# Tuning a nanobody against the pyocin activator PrtN

The nanobody in this run covered a mixed surface on the pyocin activator protein PrtN: a short loop carrying a proline and a histidine, the helix leading into it, part of the N-terminal helix, and one face of a long helix near the C-terminus. Hydrophobic side chains sat there among charged and polar ones. All structures and outcomes here come from a prediction model, and real binding may differ.

Target sequence: MSDLVKRLESQFNTALLPAETVRVNFFPHLSEDTFNRRARANDLGFPIIRTDRSQKAAMFVHVDDLASYLESRRTVAVHEHVTLSRSMSHA

Starting nanobody: EVQLVESGGGLVQTGGSLRLSCTASGSSFFFSSAGWYRQVPGTQYELVAGIDGRSNTSYEDSVKGRFTISRDNAKNTLYLQMNSLKPEDTGMYYCAGFNVREFSRSWGQGTQVTVSS

In silico complex, binder last:
Amino acid sequence: MSDLVKRLESQFNTALLPAETVRVNFFPHLSEDTFNRRARANDLGFPIIRTDRSQKAAMFVHVDDLASYLESRRTVAVHEHVTLSRSMSHA
Amino acid sequence: EVQLVESGGGLVQTGGSLRLSCTASGSSFFFSSAGWYRQVPGTQYELVAGIDGRSNTSYEDSVKGRFTISRDNAKNTLYLQMNSLKPEDTGMYYCAGFNVREFSRSWGQGTQVTVSS
């Protein structure tokens, strides 16, 4: 179990997060409508677990999948941060 | 560990404006995603406005057109400009950010906003 998975489980006291919990904590820049539209379209970059196939079915994200997604985003963010920090340090 | 400090809250009349600030204490640090949240006593907190590292923003419907979230990376500061304030905007306002590079999430202590009718 990765360190990030343990931290997520400890923070939220569950391995299965409601999608809105994921949005509020990790995607605050997306509106509820936009986030849910992308979730239903499988366009967020991680699997969405549904309670049934209805339009109003509750959506969840497993912490393993969220952690994998965040780890992949870390690689991109670290690369961008190093680039920006070097530019700012020369200013 | 980075700590966040909110400021700029206070008492204001309906229709007034406030500007909230949230500064990372003691270090030059930025968040990959961040937001302003509010809580009225006895309720769950709610996301009011969010921003990512590329300045994509989102707002709760009730504040669209009145509130503006922004960030100044050089000052490691997050802002919430609140215009046309209403009594229903009254609450404790918190900033929070997540740095995916460090796998860290930080919350501020909160700043009270009170809007009189």

Residues are numbered sequentially along each chain, not by an antibody scheme. Each trial put one mutation into the working design, the best binder so far, and was compared with it.

At the start, the binder's CDR2 lay along the target's P28–S31 loop, with framework residues Y37 and L47 against the target's V24. CDR3 reached from the target's N25 and F26 across to L4, R7, L70 and R74, while CDR1 met P28 and H81.

## Trial 1: G50→F

Given G50→F, the binder was predicted to bind PrtN less well. G50, in CDR2, had only grazed the target's P28 and H29. With phenylalanine there, the model could not place the binder reliably, leaving no new contacts to inspect. Glycine has no side chain, so a light touch may have meant that the target loop was already too close to admit a ring. G50 stayed.

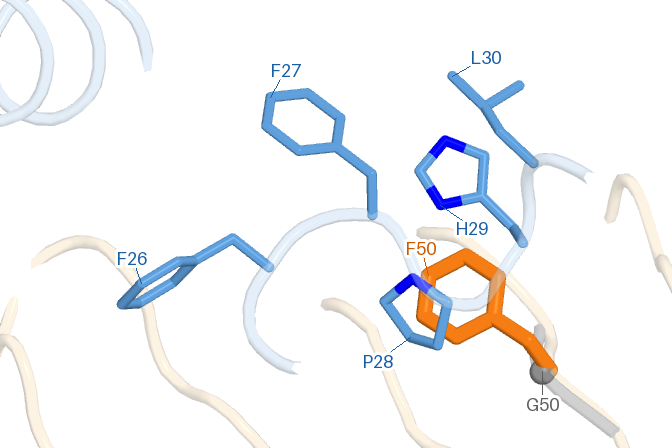
G50→F laid onto the earlier design's pose, with the old residue in gray, the new side chain in orange and target residues F26 to L30 in blue. Only one of the repeated predictions is pictured each time, with dashes for its possible hydrogen bonds; the discussion ignores those that don't recur across predictions.

## Trial 2: N56→D

Carrying N56→D, the nanobody was probably a weaker binder than the working design. N56, also in CDR2, had brushed the target's H29, and the variant had no dependable docking position. Aspartate is nearly the same shape as asparagine, but it trades a hydrogen-bond donor for a negative charge. That change may have been unwelcome, though so faint a contact could not establish why. The mutation was dropped.

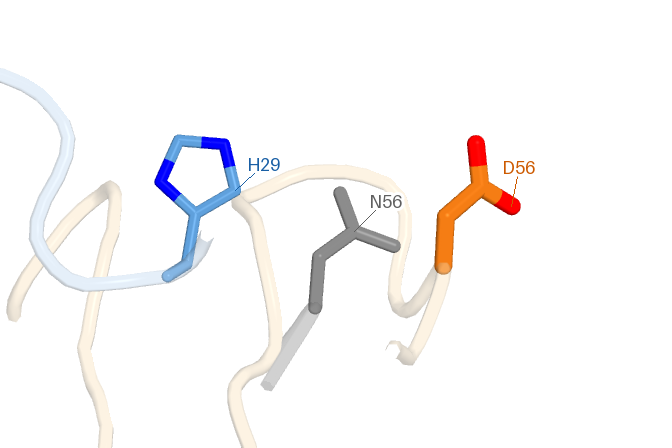
N56→D beside the target's H29.

## Trial 3: G50→I

G50→I against the working design: the predicted advantage went to the working design. Glycine's slight contact with the target's P28 and H29 gave way to an uncertain complex. Isoleucine is smaller than phenylalanine, but it branches right next to the backbone, so it probably crowded the same narrow space.

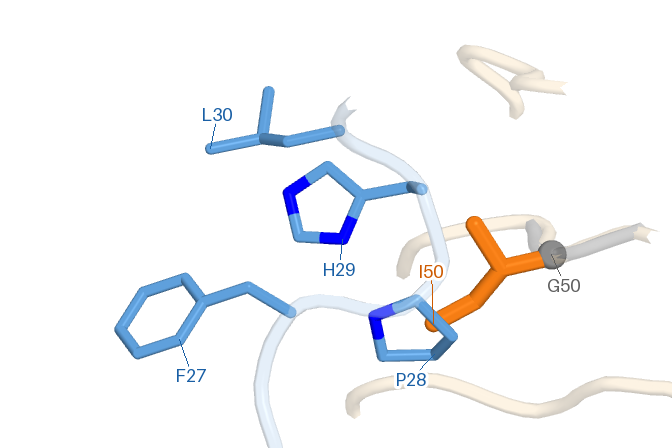
G50→I overlaid on the earlier pose, with target residues F27, P28, H29 and L30.

## Trial 4: F98→S

In the F98→S variant, modelled recognition of the target was poorer than in the working design. F98, in CDR3, had rested against the target's F26 and L70, a hydrophobic pair well suited to an aromatic ring. Small, polar serine could hardly cover that patch, which likely explains why no convincing complex emerged. F98 was retained.

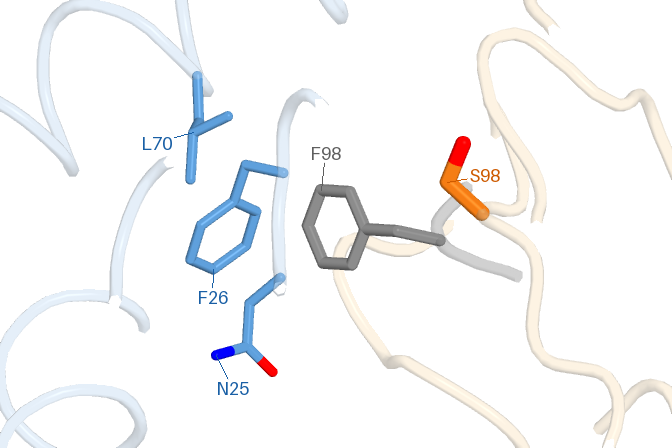
F98→S with the target's N25, F26 and L70.

## Trial 5: G50→K

Swapping in G50→K left a binder that was expected to be weaker. Where glycine had skimmed the target's P28 and H29, lysine gave no trustworthy arrangement. Its flexibility evidently did not help. The trouble seemed to be any added bulk, perhaps compounded here by a charge that would be costly to bury.

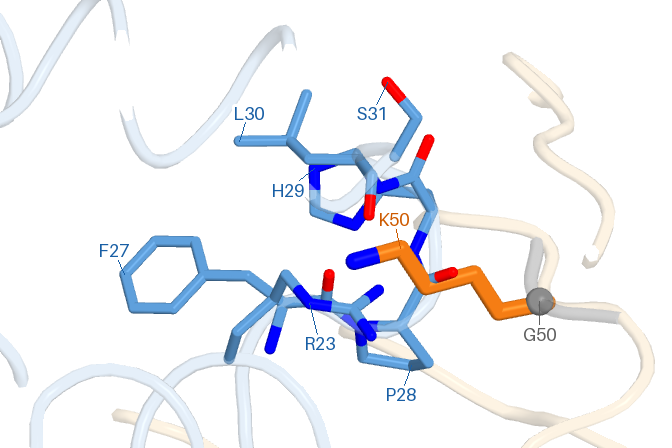
G50→K superimposed on the earlier pose, near the target's R23 and F27 to S31.

## Trial 6: S58→L

The computed outcome of S58→L for target engagement was a loss. S58, in CDR2, had nestled against the target's H29 and L30 and hydrogen-bonded to the backbone of S31. The leucine variant could not be docked with any certainty. Leucine might look like a good partner for L30, but it is larger than serine and lacks a hydroxyl, and either difference could have spoiled the fit. Serine stayed.

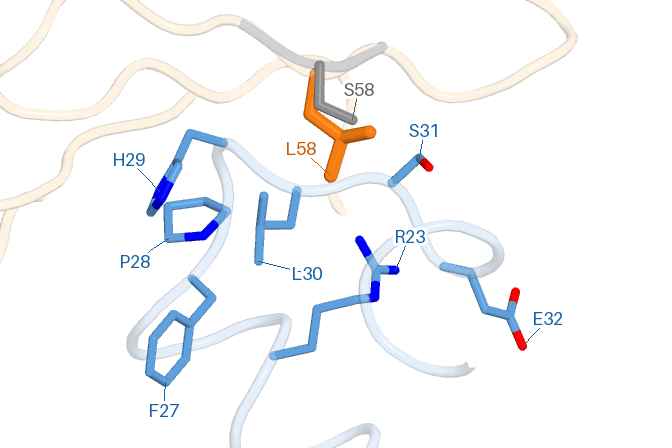
S58→L laid onto the earlier pose, with the target's R23 and F27 to E32.

## Trial 7: F103→M

With F103→M, the binder was predicted to bind the target better. F103, in CDR3, had lain among the target's L4, L70, E71 and R74, with its backbone hydrogen-bonded to R7. Methionine preserved all of this. Nearby, the backbone of the binder's E102 gained a hydrogen bond to R7, while its V100 lost touch with the target's R73.

This site is lined by leucines and the hydrocarbon stems of charged residues. A flexible hydrophobic chain may have settled into it more comfortably than a rigid ring. M103 joined the working design.

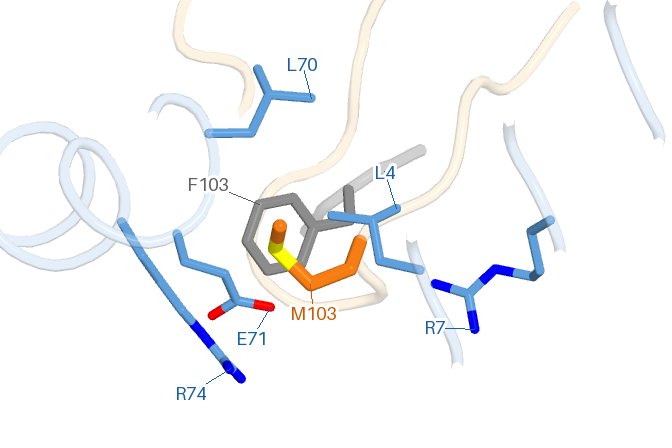
F103→M among the target's L4, R7, L70, E71 and R74.

## Trial 8: G50→D

With G50→D on board, the nanobody was probably a far weaker binder than the updated working design. Glycine had still been just within reach of the target's P28 and H29, and aspartate left the binding mode unresolved. Even this short side chain may have been too much, especially as a carboxylate pressed against the loop would have to shed water.

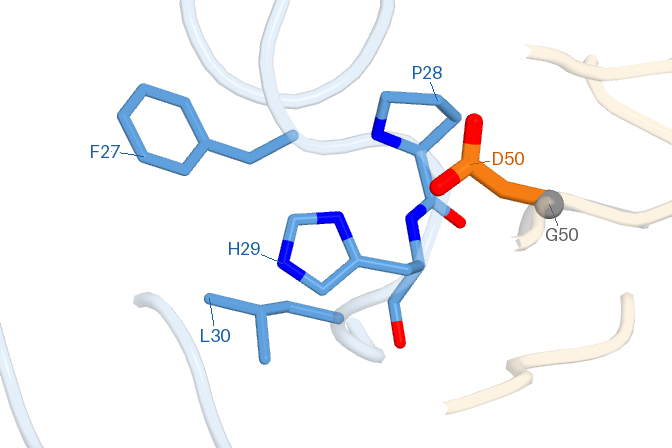
G50→D overlaid on the earlier pose, beside target residues F27 to L30.

## Trial 9: I51→Y

I51→Y against the working design came out as roughly a tie in predicted binding. This CDR2 position made only glancing contact with the target's H29, whether it held isoleucine or tyrosine. Around it, the binder's N56 settled against H29, S58 moved its hydrogen bond from the target's S31 backbone to that of P28, and L47 lost contact with the target's V24.

The gains and losses may have cancelled. Position 51 apparently had room for a ring, unlike its neighbor, but the mutation was not kept.

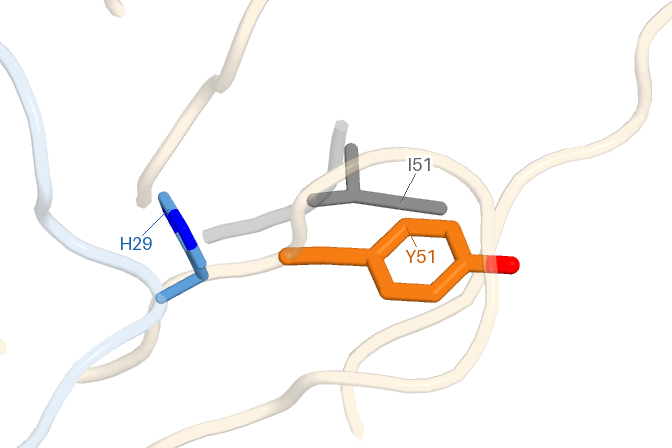
I51→Y near the target's H29.

## Trial 10: G50→W

For the G50→W variant, predicted recognition of PrtN was much poorer than for the working design. The largest side chain replaced a glycine that had just skirted the target's P28 and H29, and the model found no credible placement. An indole ring probably could not fit without pushing the two proteins apart.

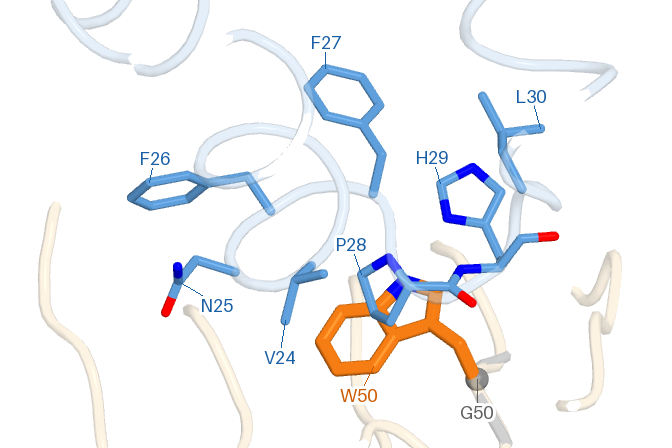
G50→W superimposed on the earlier pose, with target residues V24 to L30.

## Trial 11: F98→E

Swapping in F98→E made for a much weaker binder in the prediction. Phenylalanine had covered the target's F26 and L70, whereas glutamate yielded no reliable complex. It offered more reach than serine but brought a charge to a greasy patch. Both results suggested that this position needed a substantial nonpolar surface, and F98 remained.

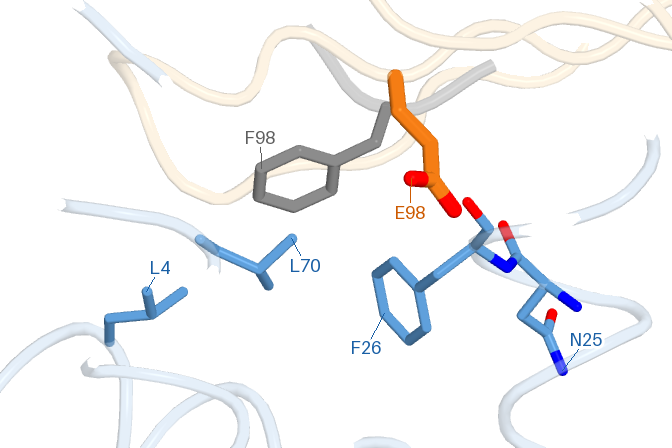
F98→E laid onto the earlier pose, with the target's L4, N25, F26 and L70.

## Trial 12: S58→F

The modelled effect of S58→F on target engagement was a large loss. Serine had fitted against the target's H29 and L30 while hydrogen-bonding to the S31 backbone. With phenylalanine, the binder's position became uncertain. As with leucine, a bulky hydrophobic group seemed a poor substitute for a small polar one so near the target's main chain. The working design was unchanged.

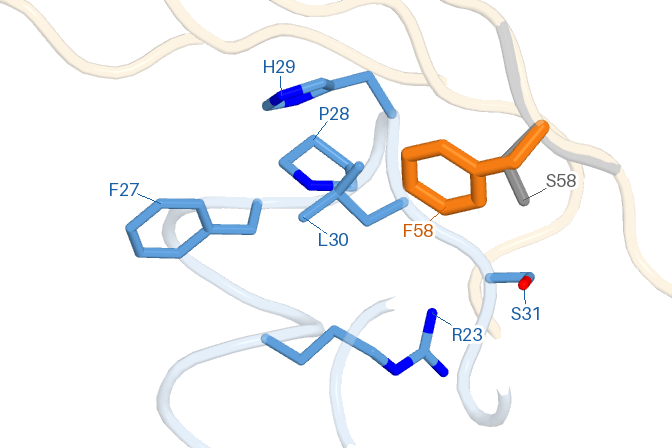
S58→F overlaid on the earlier pose, near the target's R23 and F27 to S31.

## Trial 13: G50→E

Given G50→E, the binder was expected to bind far less well. Glycine's marginal contact with the target's P28 and H29 again gave way to a complex the model could not settle. Aromatic, branched, positive and negative side chains had all fared worse here, pointing to lack of space as the likely common cause. Glycine stayed.

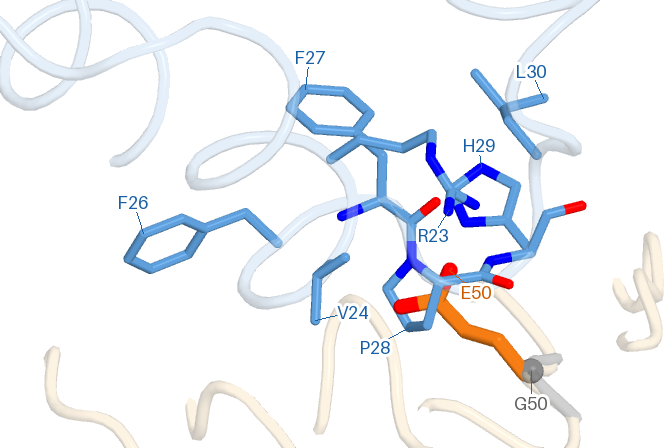
G50→E superimposed on the earlier pose, with the target's R23, V24 and F26 to L30.

## Trial 14: A34→M

Carrying A34→M, the nanobody was probably a stronger binder than the working design. Both alanine and methionine at this CDR1 position only grazed the target's P28, and the binder's E102 lost its backbone hydrogen bond to the target's R7. The contacts therefore did not explain the gain. Position 34 usually faces into a nanobody's core, so methionine may have steadied CDR1 from within. M34 was carried forward.

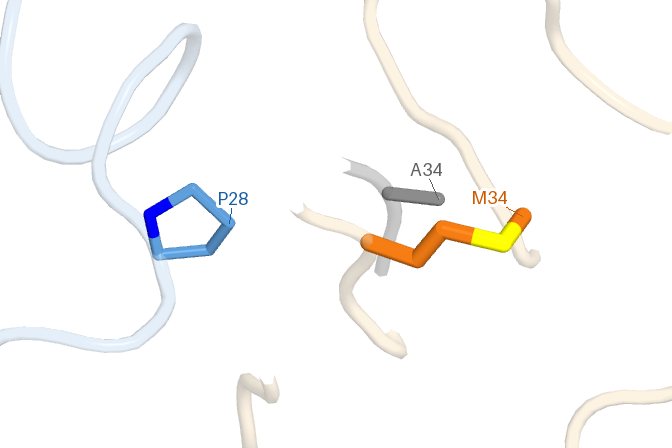
A34→M near the target's P28.

## Trial 15: R105→H

R105→H against the working design: the computed advantage went to the variant. R105, in CDR3, had leaned on the target's N25 and hydrogen-bonded to its backbone. Histidine did the same, while adding a hydrogen bond to the target's Q11 and contact with F26.

Its compact ring can both form hydrogen bonds and lie against an aromatic neighbor, which plausibly suited this partly polar, partly hydrophobic spot. H105 became part of the working design.

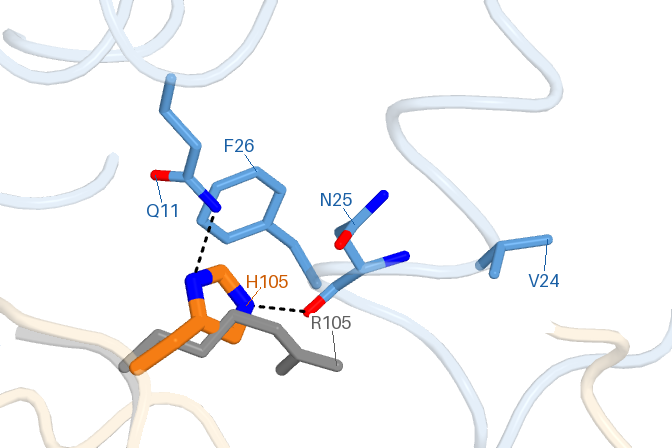
R105→H with the target's Q11, V24, N25 and F26.

## Trial 16: F29→Y

In the F29→Y variant, recognition of the target was predicted to be far poorer than in the working design. F29, in CDR1, had made no consistent contact with PrtN, yet adding a single hydroxyl left the model without a dependable complex. The contacts offered no explanation, although an effect on the shape of CDR1 was possible. F29 was kept.

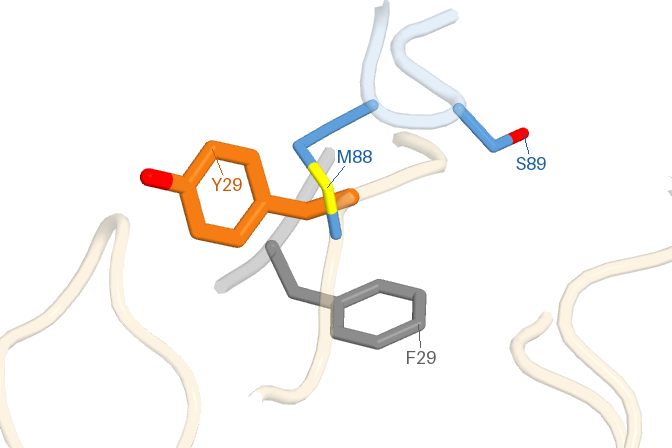
F29→Y laid onto the earlier pose, with the target's M88 and S89.

## Trial 17: F30→T

Swapping in F30→T produced a binder expected to be much weaker. F30, in CDR1, had lain against H81 on the target's long helix, and the threonine variant had no well-defined placement. A short polar side chain probably could not replace the reach and flat face of the ring. The mutation was set aside.

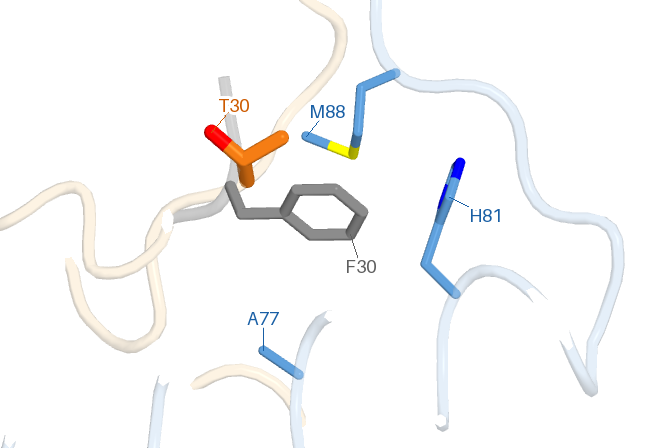
F30→T overlaid on the earlier pose, with the target's A77, H81 and M88.

## Trial 18: I51→G

The predicted result of I51→G for target engagement was an improvement. Isoleucine had brushed the target's H29, and glycine lightly touched both P28 and H29. The binder's N56 gained contact with H29 as S58 lost it.

Tyrosine had also brought N56 onto H29, without a benefit, so that contact alone was an unlikely explanation. Glycine may instead have freed CDR2 to adjust around the target loop. G51 was kept.

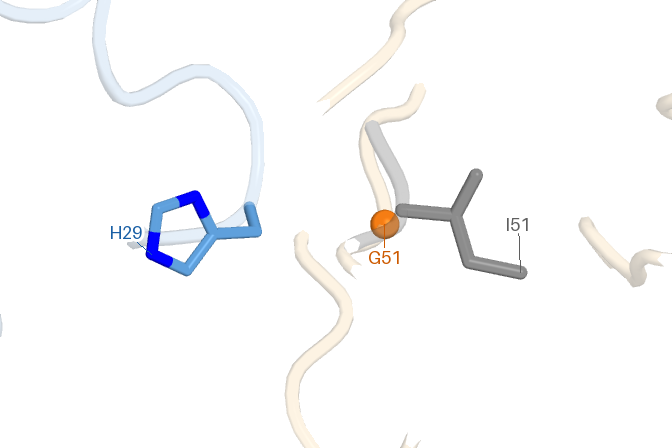
I51→G beside the target's H29.

## The final design

The best design overall combined A34→M, I51→G, F103→M and R105→H. It was predicted to bind far better than the starting nanobody, and its interface was modelled with confidence.

Final nanobody: EVQLVESGGGLVQTGGSLRLSCTASGSSFFFSSMGWYRQVPGTQYELVAGGDGRSNTSYEDSVKGRFTISRDNAKNTLYLQMNSLKPEDTGMYYCAGFNVREMSHSWGQGTQVTVSS

In this complex, the binder's F29 lay against the target's E80, H81 and L84, and F30 against A77, V78 and H81. The binder's S33 hydrogen-bonded to H29, and S58 to the backbone of P28. H105 held its contacts with N25 and F26 but no longer bonded to Q11. An initial salt bridge between the binder's R54 and the target's E80 was also absent.

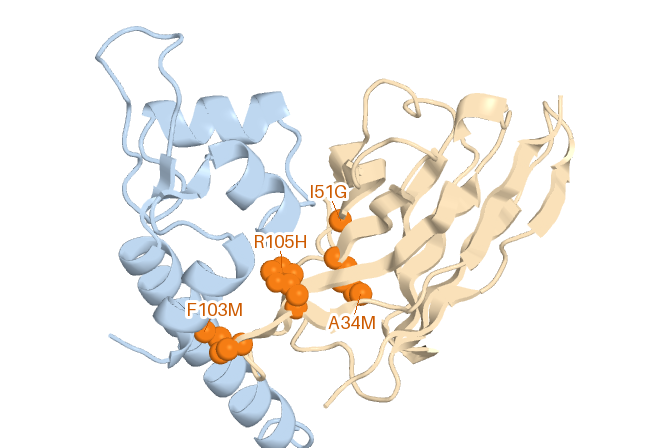
The final complex, with the target in pale blue, the binder in pale orange and side chains that differ from the start as orange spheres.

## What PrtN wants from a binder

On the target's helices, the predictions favor hydrophobic coverage: phenylalanine at binder position 98 over F26 and L70, flexible methionine at 103 between L4, L70, E71 and R74, and phenylalanines at 29 and 30 around H81. Histidine at 105 suits the more polar edge at N25. The binder's Y37 and L47 against V24, and its CDR3 backbone bonds to R7 and R74, also carry the modelled interface, though no trial tested them directly.

Along the target's P28–S31 loop, the predictions favor small residues: glycine at binder position 50, serine at 58 and neutral asparagine at 56. Glycine at 51 and methionine at 34 are preferred too, probably for indirect reasons.

They argue against added bulk or charge at 50, large hydrophobic groups at 58, aspartate at 56, polar replacements at 30 or 98, and even tyrosine at 29.